The target is L-dopachrome isomerase from Strongyloididae, a family of parasitic roundworms.

Target sequence: MPYVRLFSNLPETSFTDAFCTEFTDLLAEKLGKDKSRIVMLVQPHTIMSSGGVPGQPSIWIEINNVGQLSPRQTQELSRDLTHFVMEKTTIPRESISILYFDMSPDMVARGGITIAESIAGLK

Starting nanobody, numbered sequentially along the chain: QVQLQESGGGLVQAGGSLRLSCAASGSPISLYTTGWYRQAPGKQRELLASINSEGNIIYADSVKDRFTISRDNAKNTVYLQINSLKPEDTAVYYCNSYRILRGRLDGEYWGQGTQVTVSS

Predicted starting complex, target first:
């Protein structure tokens, strides 16, 4: 069950409904997950700097995944997501950062129950 | 194979304007995302503006009120109009074009750069 946070100093018009839908579809395909389980939060208009230079167009993505991602998965996902963002937002690859977090099923909850409880079928 | 050639730089007084040109050969520039960058001595290269194949444009905050990017598909050229020039705008200006095809980078090209020098 991936939870995605995207931060950017770009305006909200760069992150349309189509951007969010296509990002979700790509992530679901690459992780082999049902897209209905992917949650995406986009925060535009964020103050950002890189290398001490403020105001350069930038995107920072956090992917919180329940379970473990292999190095091969993060390598392929990083390439594919970076190319997707380059295409949709027109910023250069060096302005796109992605962080991956492996989450325990015990540390994520939705609908008042943990993912671990959901997997166990509430027996 | 795409080649990019910048032109239009030179020496200009503060408050003046220049139009930089990024002429492409080998492929239609309209298929690419093209960005203008600059690099002053001892500083990192910075993005100024970019325009994609669909005509979507972004600007760096520092220049959005003074610089305008545009594209002329018939001339296979991307322009950067730089107005109200200041001495701190002195740099080598570069264009870069890249294309994403079927979700993958299909090519990325840089020009050789054009010098802009703004005198006080």
């Amino acid at each position: 069950m991936p939870y995605v946070r995207l931060f950017s100093n770009l305006p909200e018009t760069s992150f349309t409904d189509a951007f969010c839908t296509e990002f979700t579809d790509l992530l679901a395909e690459k992780l082999g997950k049902d897209k209905s389980r992917i949650v995406m939060l986009v925060q535009p208009h964020t103050i950002m700097s890189s290398g001490g230079v403020p105001g350069q167009p930038s995107i920072w993505i956090e992917i919180n995944n329940v379970g473990q991602l292999s190095p091969r998965q993060t390598q392929e996902l990083s390439r594919d997501l970076t190319h997707f963002v380059m295409e949709k937002t027109t910023i250069p690859r060096e302005s796109i950062s992605i962080l991956y977090f492996d989450m325990s099923p015990d540390m994520v909850a939705r609908g008042g129950i943990t993912i671990a409880e959901s997997i166990a079928g509430l027996k | 194979q795409v080649q990019l050639q910048e032109s239009g730089g030179g020496l200009v007084q503060a408050g003046g304007s220049l139009r930089l040109s990024c002429a492409a050969s080998g492929s239609p520039i309209s298929l690419y995302t093209t960005g203008w960058y600059r690099q002053a001595p001892g500083k990192q290269r910075e993005l100024l503006a970019s325009i994609n194949s669909e005509g979507n444009i972004i600007y760096a905050d520092s220049v959005k009120d003074r610089f305008t990017i545009s594209r002329d598909n018939a001339k296979n050229t991307v322009y950067l109009q730089i107005n109200s020039l200041k001495p701190e705008d002195t740099a080598v200006y570069y264009c870069n074009s890249y294309r994403i095809l079927r979700g993958r980078l299909d090519g990325e090209y840089w020009g050789q750069g054009t010098q802009v020098t703004v005198s006080s």

Every structure, contact and binding outcome described here was computed, not measured, and any of them could be mistaken.

**Round 1: G107D**

The first swap was at Gly107 in CDR3, the long loop that supplies much of the nanobody's contact surface. Gly107 itself had no steady contact with the target. G107D put a negatively charged side chain where there had been none.

Predicted binding was reduced, and the parent stayed as it was. Asp107 found no steady partner on the target either. The differences appeared elsewhere: the nanobody's Tyr98 lost its hydrogen bond to the backbone of the target's Ile91, and Arg104 no longer sat close to the target's Lys30. The added charge and bulk may have disturbed the loop, an indirect effect at most.

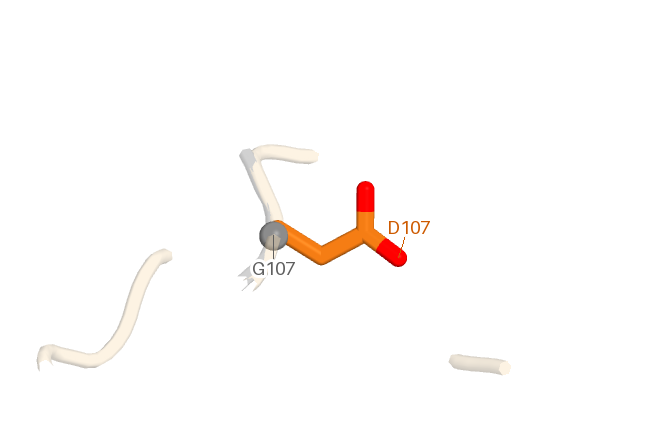
Close-up of G107D, with the old residue in gray and the new one in orange; no target residue, which would be blue, is close enough to be drawn. The close-ups each come from a single predicted structure, whose polar contacts are dashed; only those that persist from model to model count as bonds in the text.

**Round 2: R104E**

Arg104, also in CDR3, sat in a mixed electrical setting. It formed a salt bridge with the target's Asp80 but was also close to two positive target residues, Lys30 and Arg79. R104E reversed its charge.

Predicted binding was essentially unchanged, and the swap was not carried forward. Glu104 gave up the salt bridge and now sat near Asp80 with the same negative charge. The neighboring Leu105 also lost its backbone hydrogen bond to the target's His83. Relief from the crowding of positive charges may have offset part of that cost.

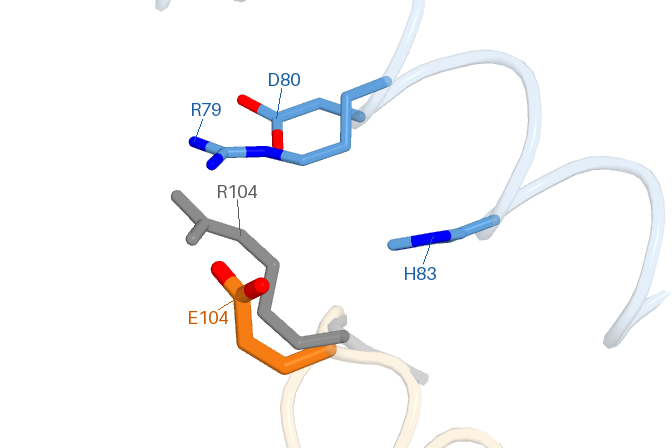
Close-up of R104E with the target's Arg79, Asp80 and His83.

**Round 3: I100R**

Ile100 in CDR3 packed its greasy side chain against the target's His83 and Glu87. I100R replaced it with a longer, positively charged one.

The calculation strongly disfavored this swap, and the parent was kept. The model gave no dependable placement for the variant, so there are no new contacts to interpret. The likely problem is the loss of a compact nonpolar side chain; having the target's negative Glu87 nearby was evidently not enough to rescue the arginine.

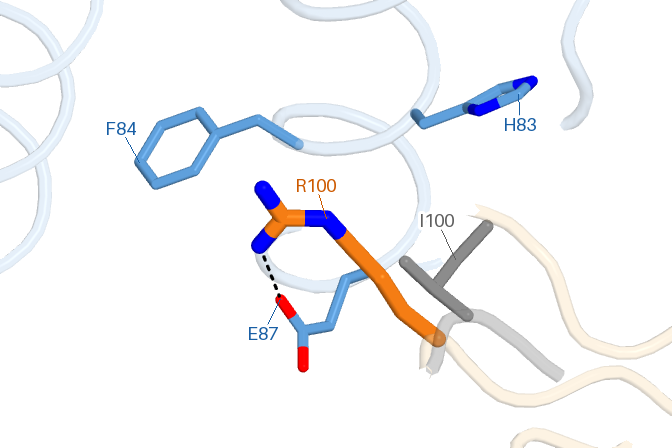
Close-up of I100R with the target's His83, Phe84 and Glu87.

**Round 4: S50T**

Ser50 in CDR2 made two hydrogen bonds to the target's Thr90, one to its backbone and one to its side chain. S50T kept the hydroxyl group and added a methyl.

The variant scored level with the parent, which remained in place. Thr50 kept the hydrogen bond to the side chain of Thr90 and packed against it, but lost the one to its backbone. Farther away, the nanobody's Arg45 gained a salt bridge with the target's Glu94, while Ile58 lost its packing on Ile91 and Tyr98 lost its hydrogen bond to that residue's backbone. These gains and losses may roughly cancel.

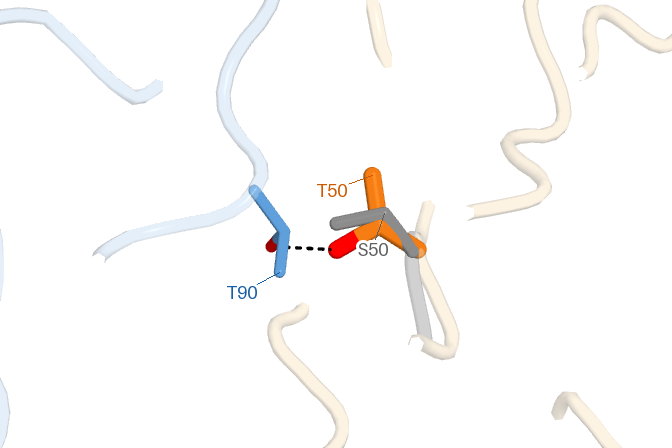
Close-up of S50T with the target's Thr90.

**Round 5: L105F**

Leu105 in CDR3 met the target's His83 in two ways, through a backbone hydrogen bond and through side-chain packing. L105F kept the side chain nonpolar but made it larger and aromatic.

Predicted binding fell sharply, and the parent was retained. No trustworthy arrangement emerged for Phe105, so its contacts cannot be read. The bulkier ring probably did not fit the space that leucine had filled.

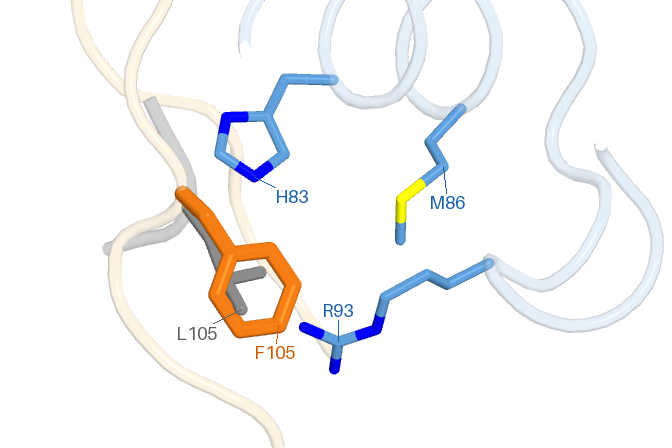
Close-up of L105F with the target's His83, Met86 and Arg93.

**Round 6: L105E**

The same leucine, with the same two contacts to His83, was next exchanged for a negatively charged residue, L105E.

This variant scored below the parent, though the drop was less severe than with phenylalanine, and Leu105 was kept. Again the model did not settle on a reliable placement. Glutamate is charged where leucine is greasy, which probably cost the packing on His83.

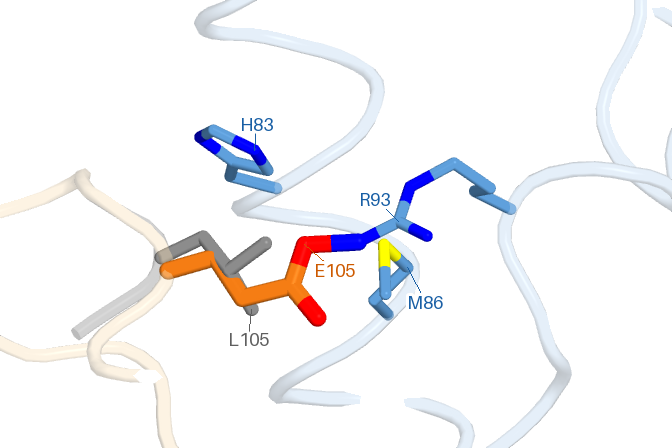
Close-up of L105E with the target's His83, Met86 and Arg93.

**Round 7: N52Q**

Asn52 in CDR2 packed against the target's Thr90. N52Q preserved the amide group but extended the side chain by one carbon.

The result was a large loss in predicted binding, and the parent went forward unaltered. The model could not place the variant reliably. Since the chemistry of the two residues is so similar, the extra length is the likeliest culprit.

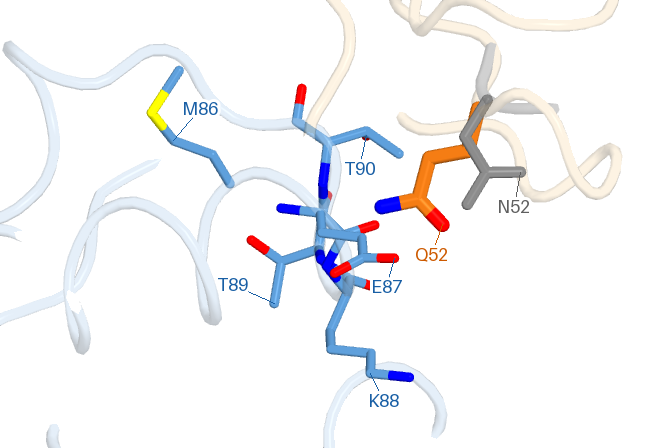
Close-up of N52Q, with the variant laid onto the earlier design's pose, beside the target's Met86, Glu87, Lys88, Thr89 and Thr90.

**Round 8: S50N**

Position 50 came up again. Ser50 still held its two hydrogen bonds to the target's Thr90, and S50N replaced its small hydroxyl side chain with a larger amide.

Predicted binding was improved, and Asn50 became part of the parent. It kept the hydrogen bond to the backbone of Thr90 and gave up the one to the side chain. The neighboring Asn52 now formed a hydrogen bond to Thr90 instead. There were costs too: the nanobody's Thr33 no longer packed on Thr90, and Tyr98 lost a hydrogen bond to the backbone of Met86. The larger polar side chain may let positions 50 and 52 share Thr90 better.

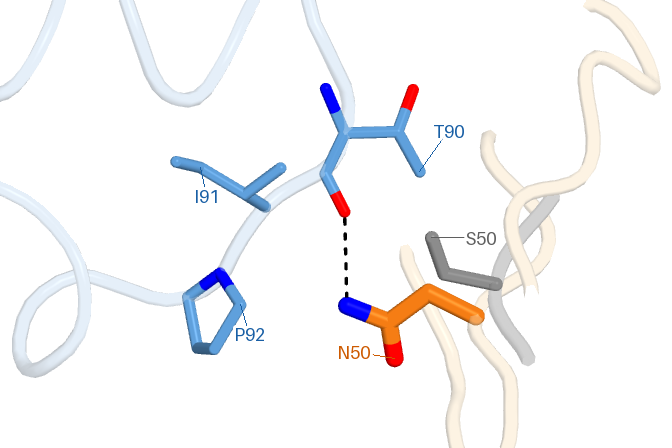
Close-up of S50N with the target's Thr90, Ile91 and Pro92.

**Round 9: R104T**

In this comparison, the parent's Arg104 made only marginal contact with the target's His83. R104T substituted a short, uncharged side chain.

The calculation disfavored the swap, and arginine stayed. Thr104 made the same slight contact with His83, so the listed contacts do not explain the drop. Loss of the positive charge is one possible reason.

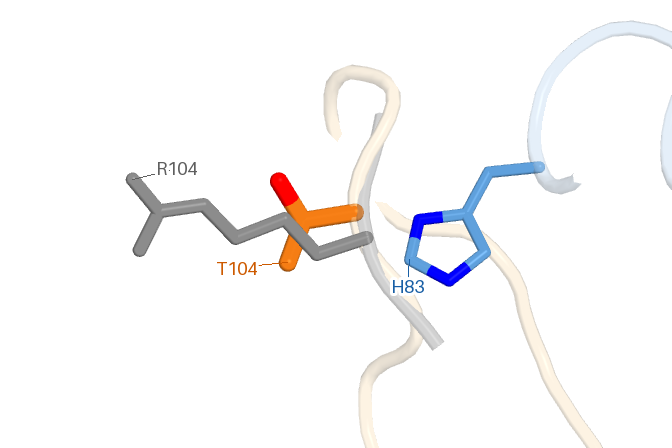
Close-up of R104T with the target's His83.

**Round 10: I58V**

Ile58, at the end of CDR2, packed against the target's Pro57, Thr90 and Ile91. I58V trimmed one carbon from the side chain and left it nonpolar and branched.

The variant scored above the parent and replaced it. Val58 packed on the same three target residues, so the contacts themselves do not show where the gain came from. A slightly smaller side chain may simply fit this patch more comfortably.

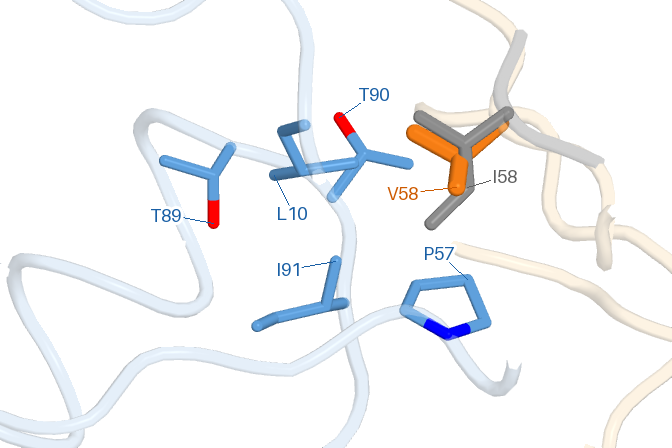
Close-up of I58V with the target's Leu10, Pro57, Thr89, Thr90 and Ile91.

**Round 11: Y98R**

Tyr98 in CDR3 packed on the target's Met86 and made a hydrogen bond to the backbone of Ile91. Y98R exchanged the aromatic ring for a flexible, positively charged chain.

Predicted binding was greatly reduced, and the tyrosine was retained. The model offered no believable placement for Arg98. Losing the ring's broad nonpolar surface next to Met86 is the probable cause.

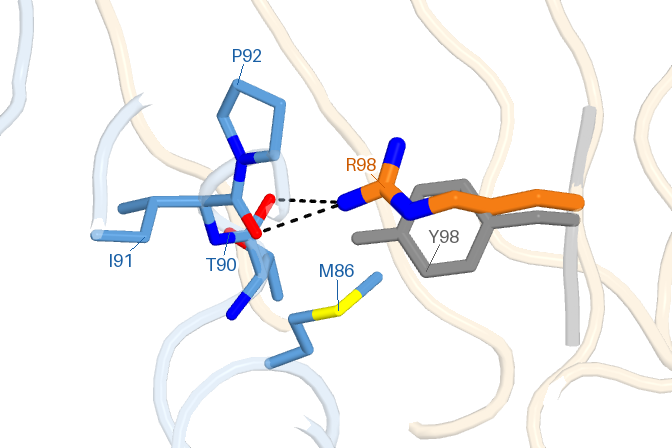
Close-up of Y98R with the target's Met86, Thr90, Ile91 and Pro92.

**Round 12: R104E**

The charge reversal was tried again, now with Asn50 and Val58 in the parent. Here Arg104 formed its salt bridge with the target's Asp80 and packed on Arg79 and His83, while still lying close to the positive Lys30 and Arg79.

This time predicted binding was reduced, and Arg104 was kept. As before, Glu104 sat near the like-charged Asp80, and Leu105 lost its backbone hydrogen bond to His83. The parent's arginine was listed with more packing than in the earlier test, so there was perhaps more to lose.

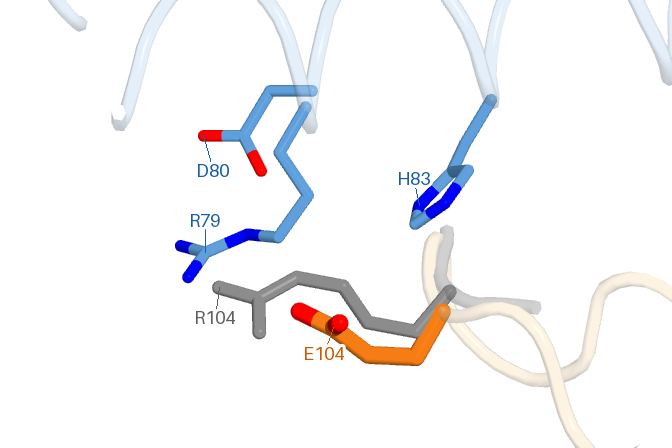
Close-up of R104E in the later parent, with the target's Arg79, Asp80 and His83.

**Round 13: I100V**

Ile100 now packed on three target residues, His83, Met86 and Glu87. I100V made the same one-carbon trim that had been made at position 58.

The variant scored below the parent, and isoleucine remained. Val100 still packed on His83 and Glu87 but no longer reached Met86. The shorter side chain probably left that contact unfilled.

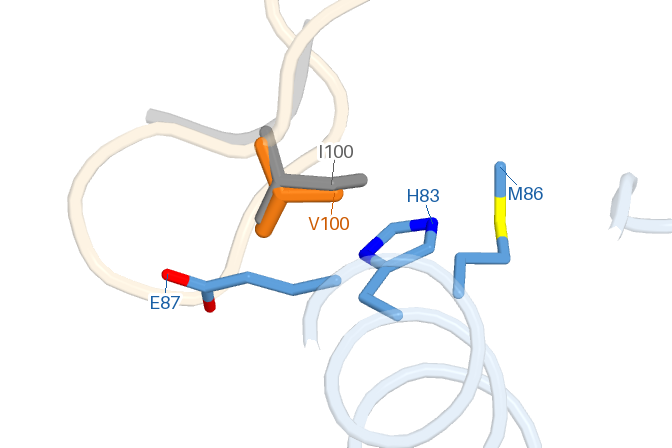
Close-up of I100V with the target's His83, Met86 and Glu87.

**Round 14: Y98W**

Tyr98 still packed on the target's Met86 and held its hydrogen bond to the backbone of Ile91. Y98W kept an aromatic side chain but made it larger and removed the hydroxyl.

The calculation favored the swap, and Trp98 joined the parent. The hydrogen bond to Ile91 was gone, but the new side chain packed on Met86, Thr90 and Ile91. The nanobody's Tyr37 also gained a hydrogen bond to the target's Glu94. The wider aromatic surface probably more than repaid the lost hydrogen bond.

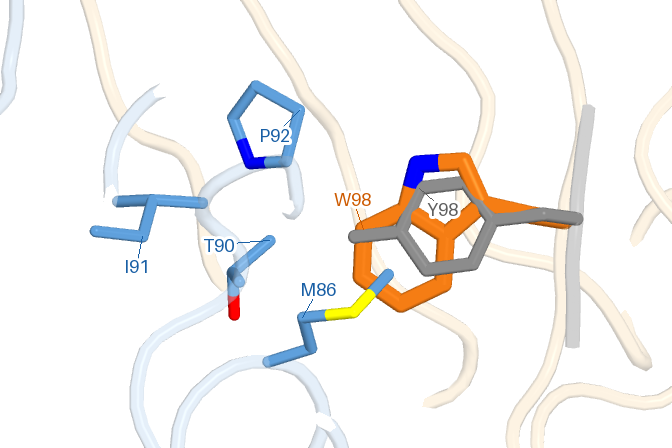
Close-up of Y98W with the target's Met86, Thr90, Ile91 and Pro92.

**Round 15: W98Q**

Trp98, packed on the target's Met86, Thr90 and Ile91, was then exchanged for a smaller polar residue, W98Q.

Predicted binding dropped heavily, and tryptophan stayed in the parent. No reliable arrangement was found for Gln98. An uncharged side chain failed here much as arginine had, which suggests that the missing aromatic surface matters more than charge alone.

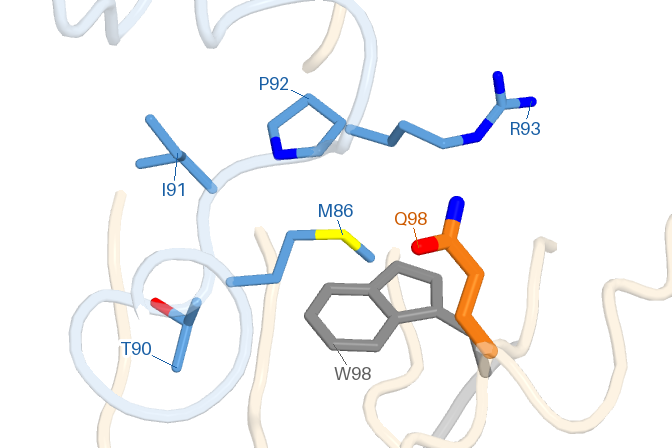
Close-up of W98Q with the target's Met86, Thr90, Ile91, Pro92 and Arg93.

**Round 16: L105P**

Leu105 still combined a backbone hydrogen bond to the target's His83 with packing on the same residue. L105P kept a nonpolar side chain but brought in proline's rigid ring.

The swap scored below the parent and was not adopted. Pro105 still packed on His83, but the backbone hydrogen bond disappeared. Arg104 lost its salt bridge with Asp80, and Tyr37 no longer packed on the target's Pro92. Proline's rigidity probably unsettled this part of the loop.

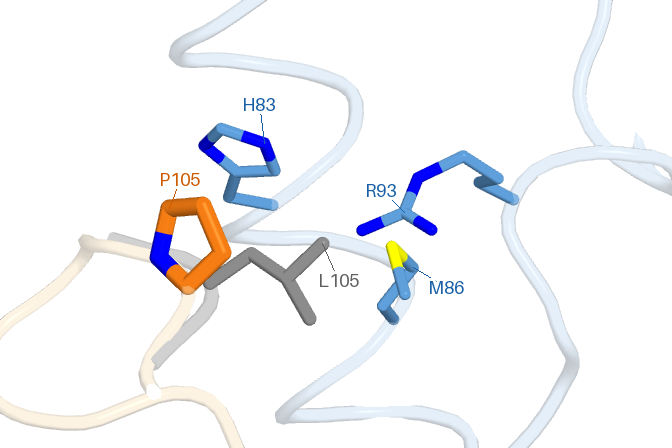
Close-up of L105P with the target's His83, Met86 and Arg93.

**The best design and what the target favors**

The best design was the parent left after the L105P round. It carried S50N, I58V and Y98W, and its predicted binding was far better than that of the starting nanobody.

Final sequence: QVQLQESGGGLVQAGGSLRLSCAASGSPISLYTTGWYRQAPGKQRELLANINSEGNIVYADSVKDRFTISRDNAKNTVYLQINSLKPEDTAVYYCNSWRILRGRLDGEYWGQGTQVTVSS

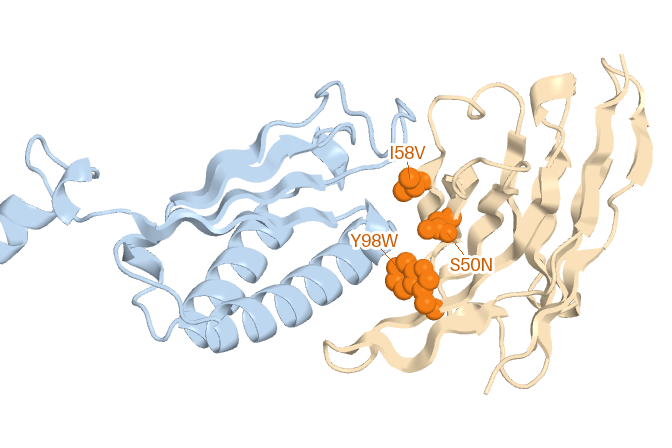
The whole final complex, with the target in pale blue, the nanobody in pale orange and the side chains that differ from the start as orange spheres.

The predictions favor a binder that puts a broad aromatic side chain at position 98, against the target's Met86, Thr90 and Ile91. Tryptophan was preferred to tyrosine, while arginine and glutamine were strongly disfavored. Position 100 wants a nonpolar side chain that fills the space beside His83, Met86 and Glu87: isoleucine did better than valine, and arginine did far worse. Leucine was the best residue tried at 105, where phenylalanine, glutamate and proline all lost ground. Both its packing on His83 and its backbone hydrogen bond seem worth protecting.

Around the target's Thr90, compact polar side chains suit CDR2. Asparagine was favored at 50 over serine, with threonine about level with serine, and asparagine at 52 should not be lengthened to glutamine. Position 58 favored valine over isoleucine, so a small nonpolar side chain looks best there.

At 104, arginine is the safer choice, with its salt bridge to Asp80, though the evidence is mixed: glutamate was neutral in one parent and worse in another, and threonine was worse. A negative charge at 107 is best avoided. The final model also shows contacts from Tyr37, Leu47, Asp61, Gly103 and Glu108, but none of these was varied, so their importance remains untested.